# Designing a nanobody against an Alicyclobacillus transcriptional regulator

The target is a two-component transcriptional regulator of the winged helix family, from Alicyclobacillus. The site lies in its N-terminal half, where two helices and the neighbouring loops form a largely nonpolar surface bordered by charged residues.

Target sequence: MRILLVEDDRGLSQALAELLREESFQVDVAYDGEEGLYLAETAVYDALVVDVMLPGLSGYDLVRTLRDKRVHVPVLFLTALGDVDHRVQGLNAGGDDYLPKPFATEEFLARLRALLRRNRELGTDLTLRSGSLVLDPLARRAAFGDEPLKLSDKEFDLLEYLLSHRGQILTRERIFNRVWGIHSDVMDTTVDLYVHYLRKKLQPFGYDTAIRTVRNVGYMWSDA

Starting nanobody: QVQLVETGGGLVQPGGSLKLSCAASGSTSSIKAMGWYRQAPGKQRELVATMNIYGIYRSEDSVKGRFTISRDNAKNTVYLQMNSLKPEDTAVYYCNAGESSFLSDGYWGQGTQVTVSS

Predicted structure:
Amino acid sequence: MRILLVEDDRGLSQALAELLREESFQVDVAYDGEEGLYLAETAVYDALVVDVMLPGLSGYDLVRTLRDKRVHVPVLFLTALGDVDHRVQGLNAGGDDYLPKPFATEEFLARLRALLRRNRELGTDLTLRSGSLVLDPLARRAAFGDEPLKLSDKEFDLLEYLLSHRGQILTRERIFNRVWGIHSDVMDTTVDLYVHYLRKKLQPFGYDTAIRTVRNVGYMWSDA
Amino acid sequence: QVQLVETGGGLVQPGGSLKLSCAASGSTSSIKAMGWYRQAPGKQRELVATMNIYGIYRSEDSVKGRFTISRDNAKNTVYLQMNSLKPEDTAVYYCNAGESSFLSDGYWGQGTQVTVSS
């Protein structure tokens, strides 16, 4: 799962990013509202964590702009105050939840995970399923029944992205930005190579055909 | 070069309340987190609660809803409001301050005794 953190305070940004990475999230960081908007428009994030108080474009204006562009990624606002005006502005800007400081680490994670479950239309956990294939994003494990699927980190991230967007055509560019990051120096052909690696590992279970090639566009996971 | 001074310990009946305070002095500019640990007789020292300078905190499950950590950054002081005290809360409570944002690895206070007994 990939999170965009938009926070101008470098110490707080590092503390939150470390917390999220410890919980097995991939994290990209933006230090102002304009950088945050640019990254968020790529639409590769499962959720945004946005400080209201940002230099340049405010956190509210960032989210309002995303909603005007029909980017519906879930947003958790961070605020220094439990001020009613800030809560109302957050809801009017299209935010999904907010969290005033000070806050418990567990409350932050619980609210973020709740947003992630709603975005993926999941029940009480974040587990992804396709037939006998079960993927646990937080444990970073995939299995067919009791038989573990041994994946590299990038193969796991690719499988998770495909499963979480089953039935949706994902462009090579979106897959690349999601799995390798927007600022990666890795070549564009890497997506096709890792789809090949993943298909080889799925083949013993008959799931290599679940990854469909969409000619000149990208890939799609099909349960059937 | 950081000194931590705890106050507020004592004897209290079950269901009672205490507020611990810990003030840091000396070379405090590198402190990123402050918190409370406790050690009951015959047990290992355990985390009770910690809060960093950004107001992000953690607490032990057994004290959630009963203990509240707070911090005054201007005074370099951390507080622990302890409500609904139980005999199992009896321990020496130690203030800790560290350079890490979430868990401390630096400085310890001398401890303050909290005793919950009828």

Every structure and every effect on binding described here is inferred by computation, not observed in an experiment. Each round changes the nanobody and compares the result with the parent sequence, the best design up to that point. Residues are numbered sequentially along each chain, not by an antibody scheme.

## The binder's CDR loops

What happens when Ile56 goes to Leu and Tyr57 to Glu, both in CDR2? The pair is predicted to weaken binding and is dropped. Neither the starting design nor the variant has a reliable placement on the target, so contacts cannot explain the difference.

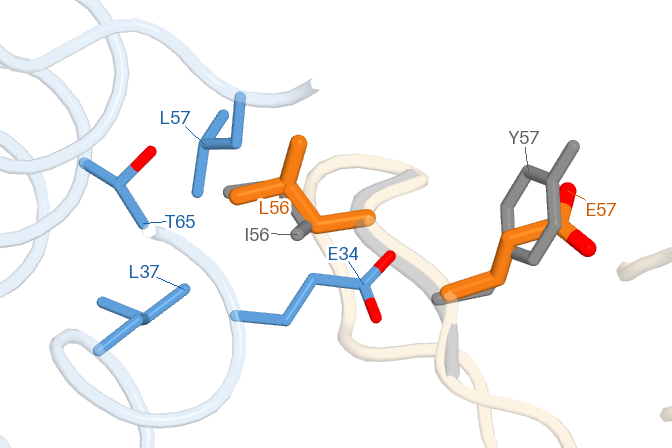
Ile56 to Leu and Tyr57 to Glu near target Glu34, Leu37, Leu57 and Thr65, with the old binder laid onto the new pose, old side chains gray, new ones orange and target residues blue. The close-ups each come from a single predicted structure, whose polar contacts are dashed; a bond that most other predictions lack is treated as absent in the text.

How does the binder fare with Tyr54 to Ser in CDR2 and Ser101 to Gly in CDR3? Computed binding goes down, and the starting design remains the parent sequence. The changes remove a ring and may loosen a loop, but the pose is still uncertain and neither can be singled out.

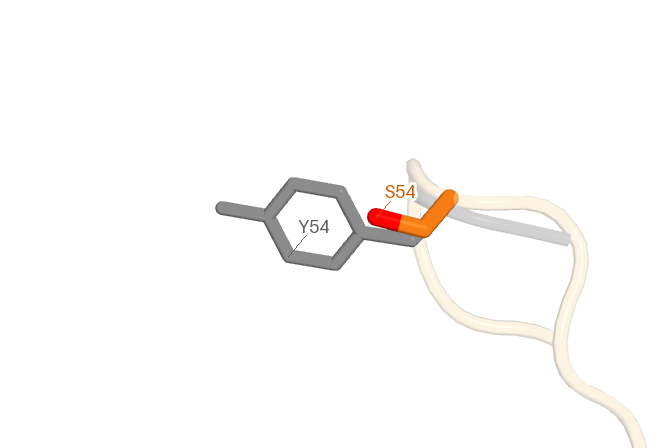
Tyr54 to Ser, with the old binder laid onto the new pose and no target residue near enough to draw.

What about Ala33 to Asn in CDR1 with Leu103 to Lys in CDR3? This is a predicted gain, and both changes are kept. The binder now settles into a defined position, where Lys103 just grazes target Glu22 and Asn33 has no consistent partner. Opposite charges may help, although the changes are not tested separately.

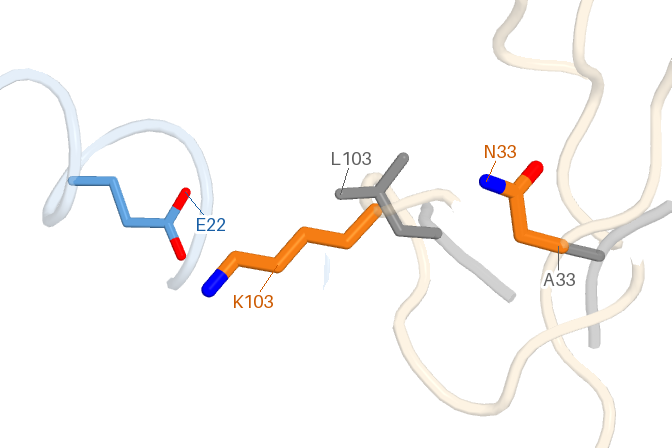
Leu103 to Lys and Ala33 to Asn, with target Glu22.

## The target's loop and first helix

What does Gly55 to Tyr do in CDR2? It is predicted to strengthen binding and joins the parent sequence. Gly55 already makes a backbone hydrogen bond with the backbone of target Phe103. Tyrosine preserves it and also rests against target Pro102. Aromatic rings pair well with proline, which plausibly accounts for the gain.

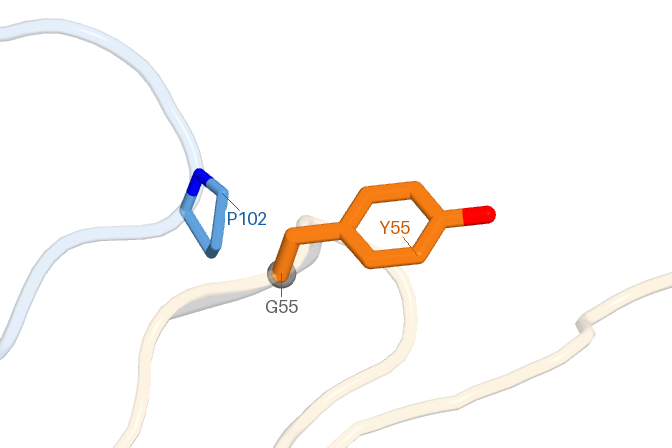
Gly55 to Tyr, with target Pro102.

How does Phe102 to Tyr play out in CDR3? The predicted loss is large, so phenylalanine stays. Its ring lies against Ala15 and Leu19 of the target's first helix, whereas tyrosine retains only Leu19. The added hydroxyl probably suits this nonpolar patch poorly.

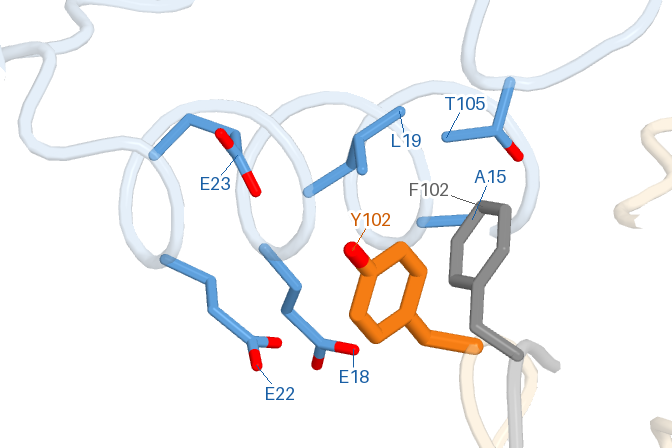
Phe102 to Tyr, with target Ala15, Glu18, Leu19, Glu22, Glu23 and Thr105.

And if Tyr54 to Phe accompanies Phe102 to Tyr? This design is predicted to bind much more weakly and is discarded. In the parent sequence, Tyr54 nestles against target Gly11, Leu12 and Ala15, next to the patch covered by binder Phe102. The variant has no dependable pose. Since Tyr102 alone already carries a large predicted cost, the effect of removing the hydroxyl at 54 remains unclear.

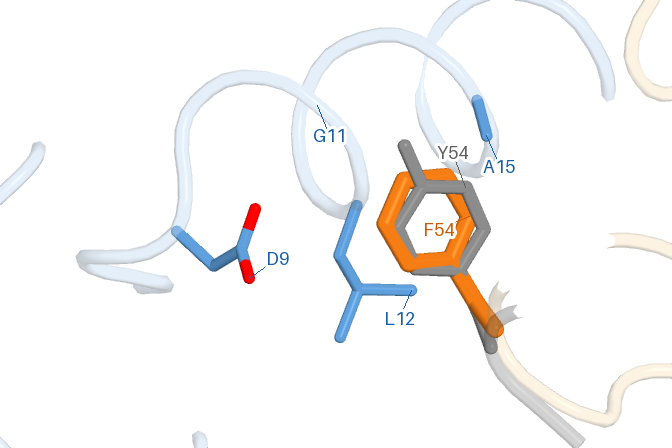
Tyr54 to Phe, with target Asp9, Gly11, Leu12 and Ala15.

What follows from Tyr54 to Arg alone? Computed binding falls sharply, and Tyr54 stays. The model no longer places the binder with confidence. A flat ring can lie close to a helix where glycine and alanine leave room, and a flexible, charged chain is probably a poor substitute, even with target Asp9 nearby.

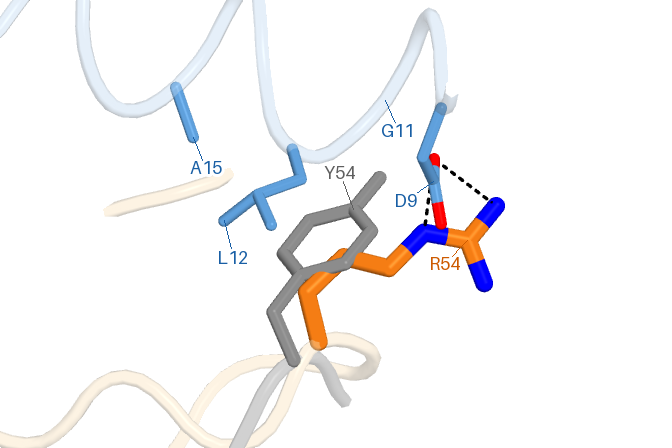
Tyr54 to Arg, with target Asp9, Gly11, Leu12 and Ala15.

## CDR2 and the neighbouring CDR3 contact

What comes of Tyr55 to Leu together with Ile56 to Val? The pair is predicted to be very damaging and is not kept. Leu55 preserves the contact with target Pro102 and the backbone bond to Phe103. Ile56 touches target Leu16, Phe103 and Thr105, but the shorter valine no longer reaches Leu16. A gap there could contribute, as could losing the ring at 55.

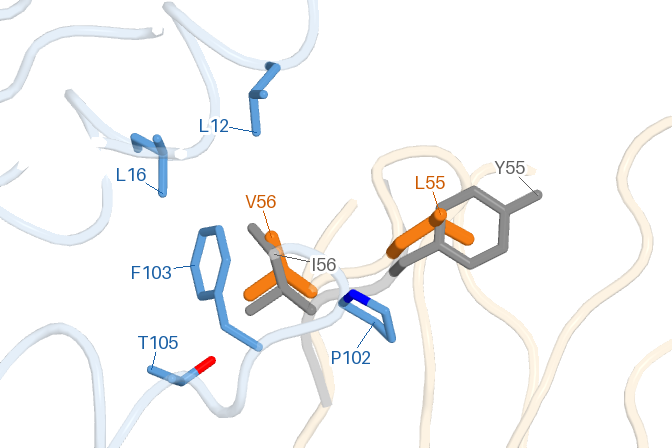
Ile56 to Val and Tyr55 to Leu, with target Leu12, Leu16, Pro102, Phe103 and Thr105.

How does Tyr54 to Asp combine with Tyr55 to Leu? The result is a large predicted loss, leaving the parent sequence unchanged. Asp54 keeps target Leu12, gives up Gly11 and Ala15, and brings a negative charge close to the target's Asp9. Binder Phe102 also loses target Leu19, while Leu55 retains the partners tyrosine had. Repulsion and poorer coverage of the helix are plausible causes, though Leu55 may share the responsibility.

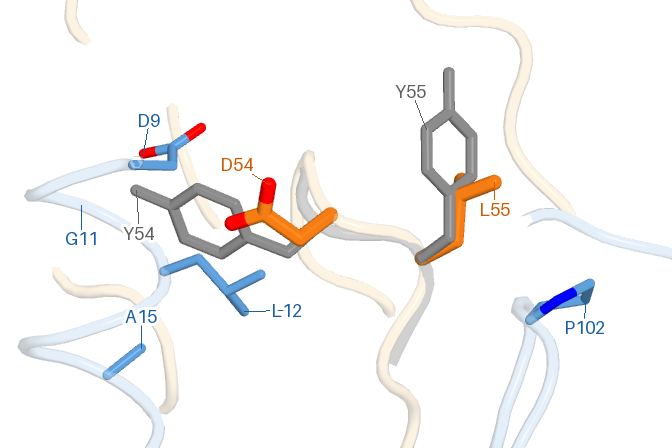
Tyr54 to Asp and Tyr55 to Leu, with target Asp9, Gly11, Leu12, Ala15 and Pro102.

What is the effect of Tyr55 to Ile by itself? It is predicted to weaken binding greatly and is set aside. Where tyrosine meets target Pro102 and bonds to the Phe103 backbone, isoleucine yields no trustworthy pose. Nonpolar character alone appears insufficient here.

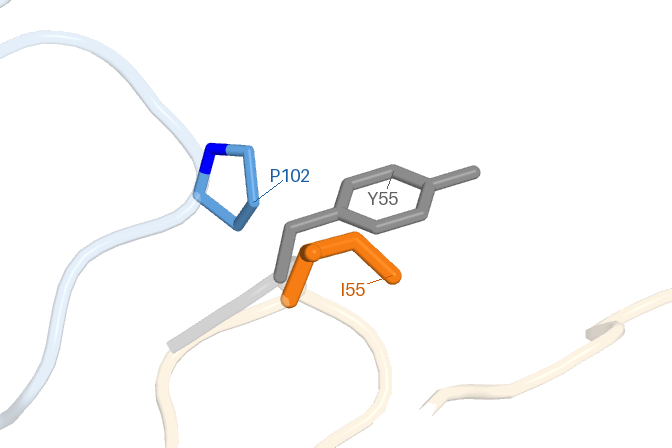
Tyr55 to Ile, with target Pro102.

Back in CDR3, what does Phe102 to Leu do? Computed binding goes down, though less than with tyrosine, and Phe102 stays. Leucine holds on to target Leu19 but trades Ala15 for Glu18 and Glu22, toward the acidic edge of the site. Both replacements lose Ala15, suggesting that the plain ring fits this stretch of helix best.

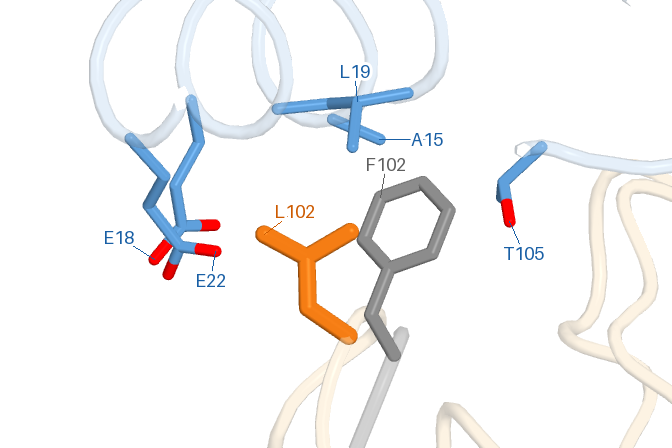
Phe102 to Leu, with target Ala15, Glu18, Leu19, Glu22 and Thr105.

How does Tyr55 to Thr compare? The variant is predicted to bind more weakly, so tyrosine is retained. Threonine still touches target Pro102 and keeps the backbone bond to Phe103, but presumably covers less surface. The contacts do not explain why it fares better than the similarly branched isoleucine.

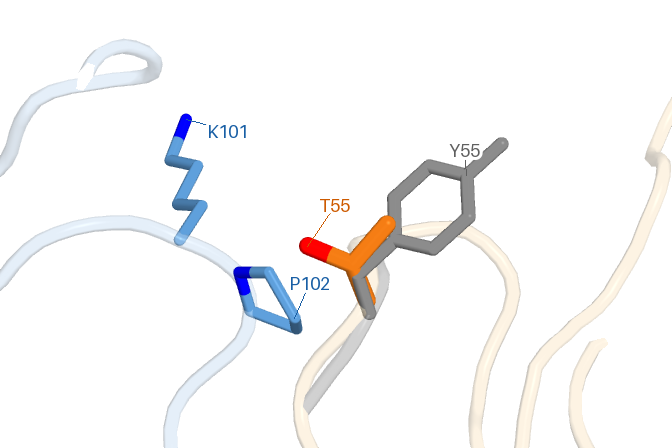
Tyr55 to Thr, with target Lys101 and Pro102.

What happens with Tyr55 to Phe and Ile56 to Phe together? The pair is predicted to be advantageous and enters the parent sequence. Phe55 keeps target Pro102 and the backbone bond, and adds Lys101. Phe56 keeps target Leu16 and Phe103, leaves Thr105, and reaches Leu12 and Phe108. Binder Phe102 also picks up target Leu16 and Thr105. Fuller filling of the nonpolar surface between the helices is a likely reason, but the credit cannot be divided between the changes.

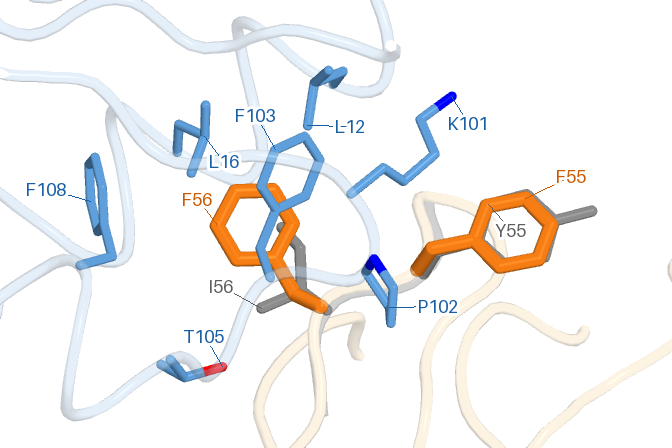
Ile56 to Phe and Tyr55 to Phe, with target Leu12, Leu16, Lys101, Pro102, Phe103, Thr105 and Phe108.

What does Phe56 to Tyr bring? It brings a large predicted loss, and Phe56 stays. The phenylalanine sits among target Leu12, Leu16, Phe103 and Phe108, while the tyrosine variant has no well-defined pose. Burying a hydroxyl among these nonpolar groups would probably crowd them and cost it its hydrogen bonds to water.

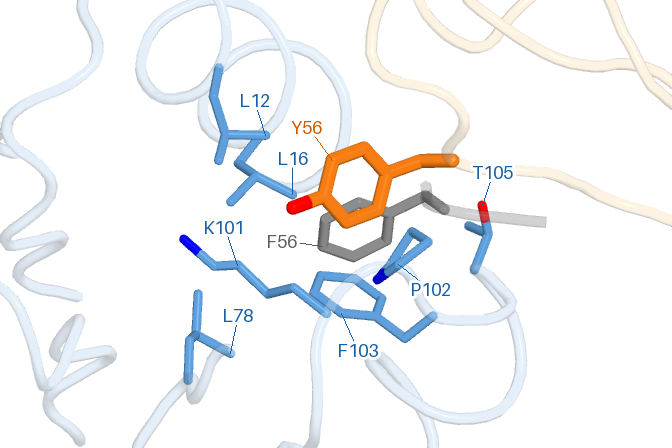
Phe56 to Tyr, with target Leu12, Leu16, Leu78, Lys101, Pro102, Phe103 and Thr105.

What results from Phe55 to Gly? The change is predicted to weaken binding and is not adopted. The backbone bond to target Phe103 survives, but the contacts with Lys101 and Pro102 vanish. This suggests that the ring contributes something beyond what the backbone supplies.

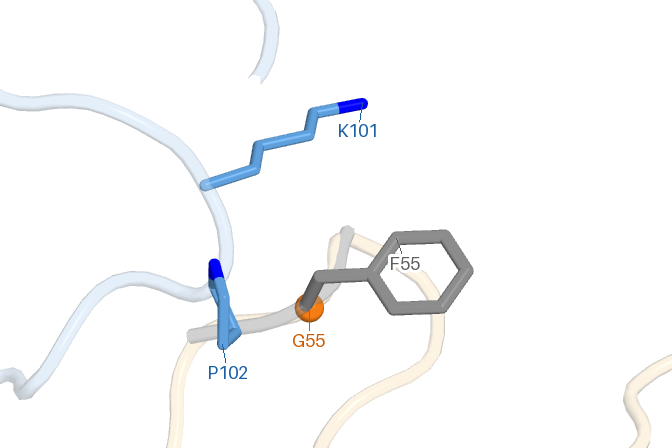
Phe55 to Gly, with target Lys101 and Pro102.

## The whole interface

The best design carries Ala33 to Asn, Gly55 to Phe, Ile56 to Phe and Leu103 to Lys. It is predicted to bind much more tightly than the start, with moderate confidence in the modelled interface.

Final nanobody: QVQLVETGGGLVQPGGSLKLSCAASGSTSSIKNMGWYRQAPGKQRELVATMNIYFFYRSEDSVKGRFTISRDNAKNTVYLQMNSLKPEDTAVYYCNAGESSFKSDGYWGQGTQVTVSS

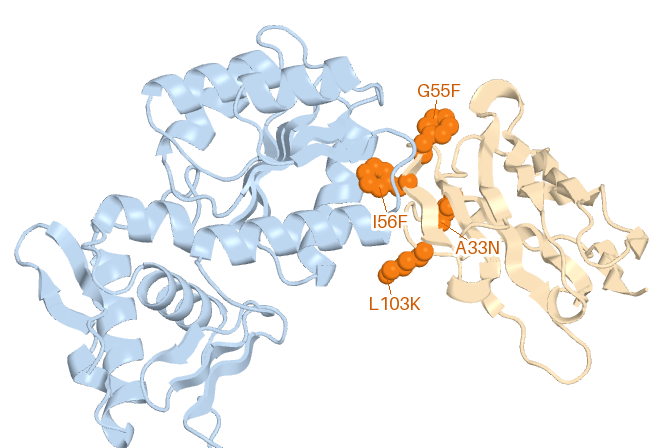
The final complex, with the target pale blue, the binder pale orange and side chains that differ from the start as orange spheres.

## What the target wants from a binder

The predictions favor an aromatic CDR2, supported by a ring from CDR3. At binder position 54 they favor tyrosine, which in the final model lies against target Gly11 and Leu12 and hydrogen-bonds to the Leu12 backbone. Position 55 does best with a ring against target Pro102. Phenylalanine is preferred at 56, between the helices, and at 102, over target Ala15, Leu16, Leu19 and Thr105.

Polar contacts complete the model. The backbones of binder Phe55 and Tyr57 bond to the target's backbone at Phe103, and Tyr57 also bonds to Thr105 while leaning on the target's loop from Pro102 to Ala104. Binder Arg58 rests against target Thr105. At the rim, binder Lys103 and framework Lys64 form salt bridges with target Glu22 and Glu106, respectively. None of these positions at 57, 58, 64 or 103 is tested alone.

The predictions argue against a hydroxyl on the ring at binder 56 or 102, leucine at 102, a charged side chain at 54, and glycine, threonine or isoleucine in place of the ring at 55.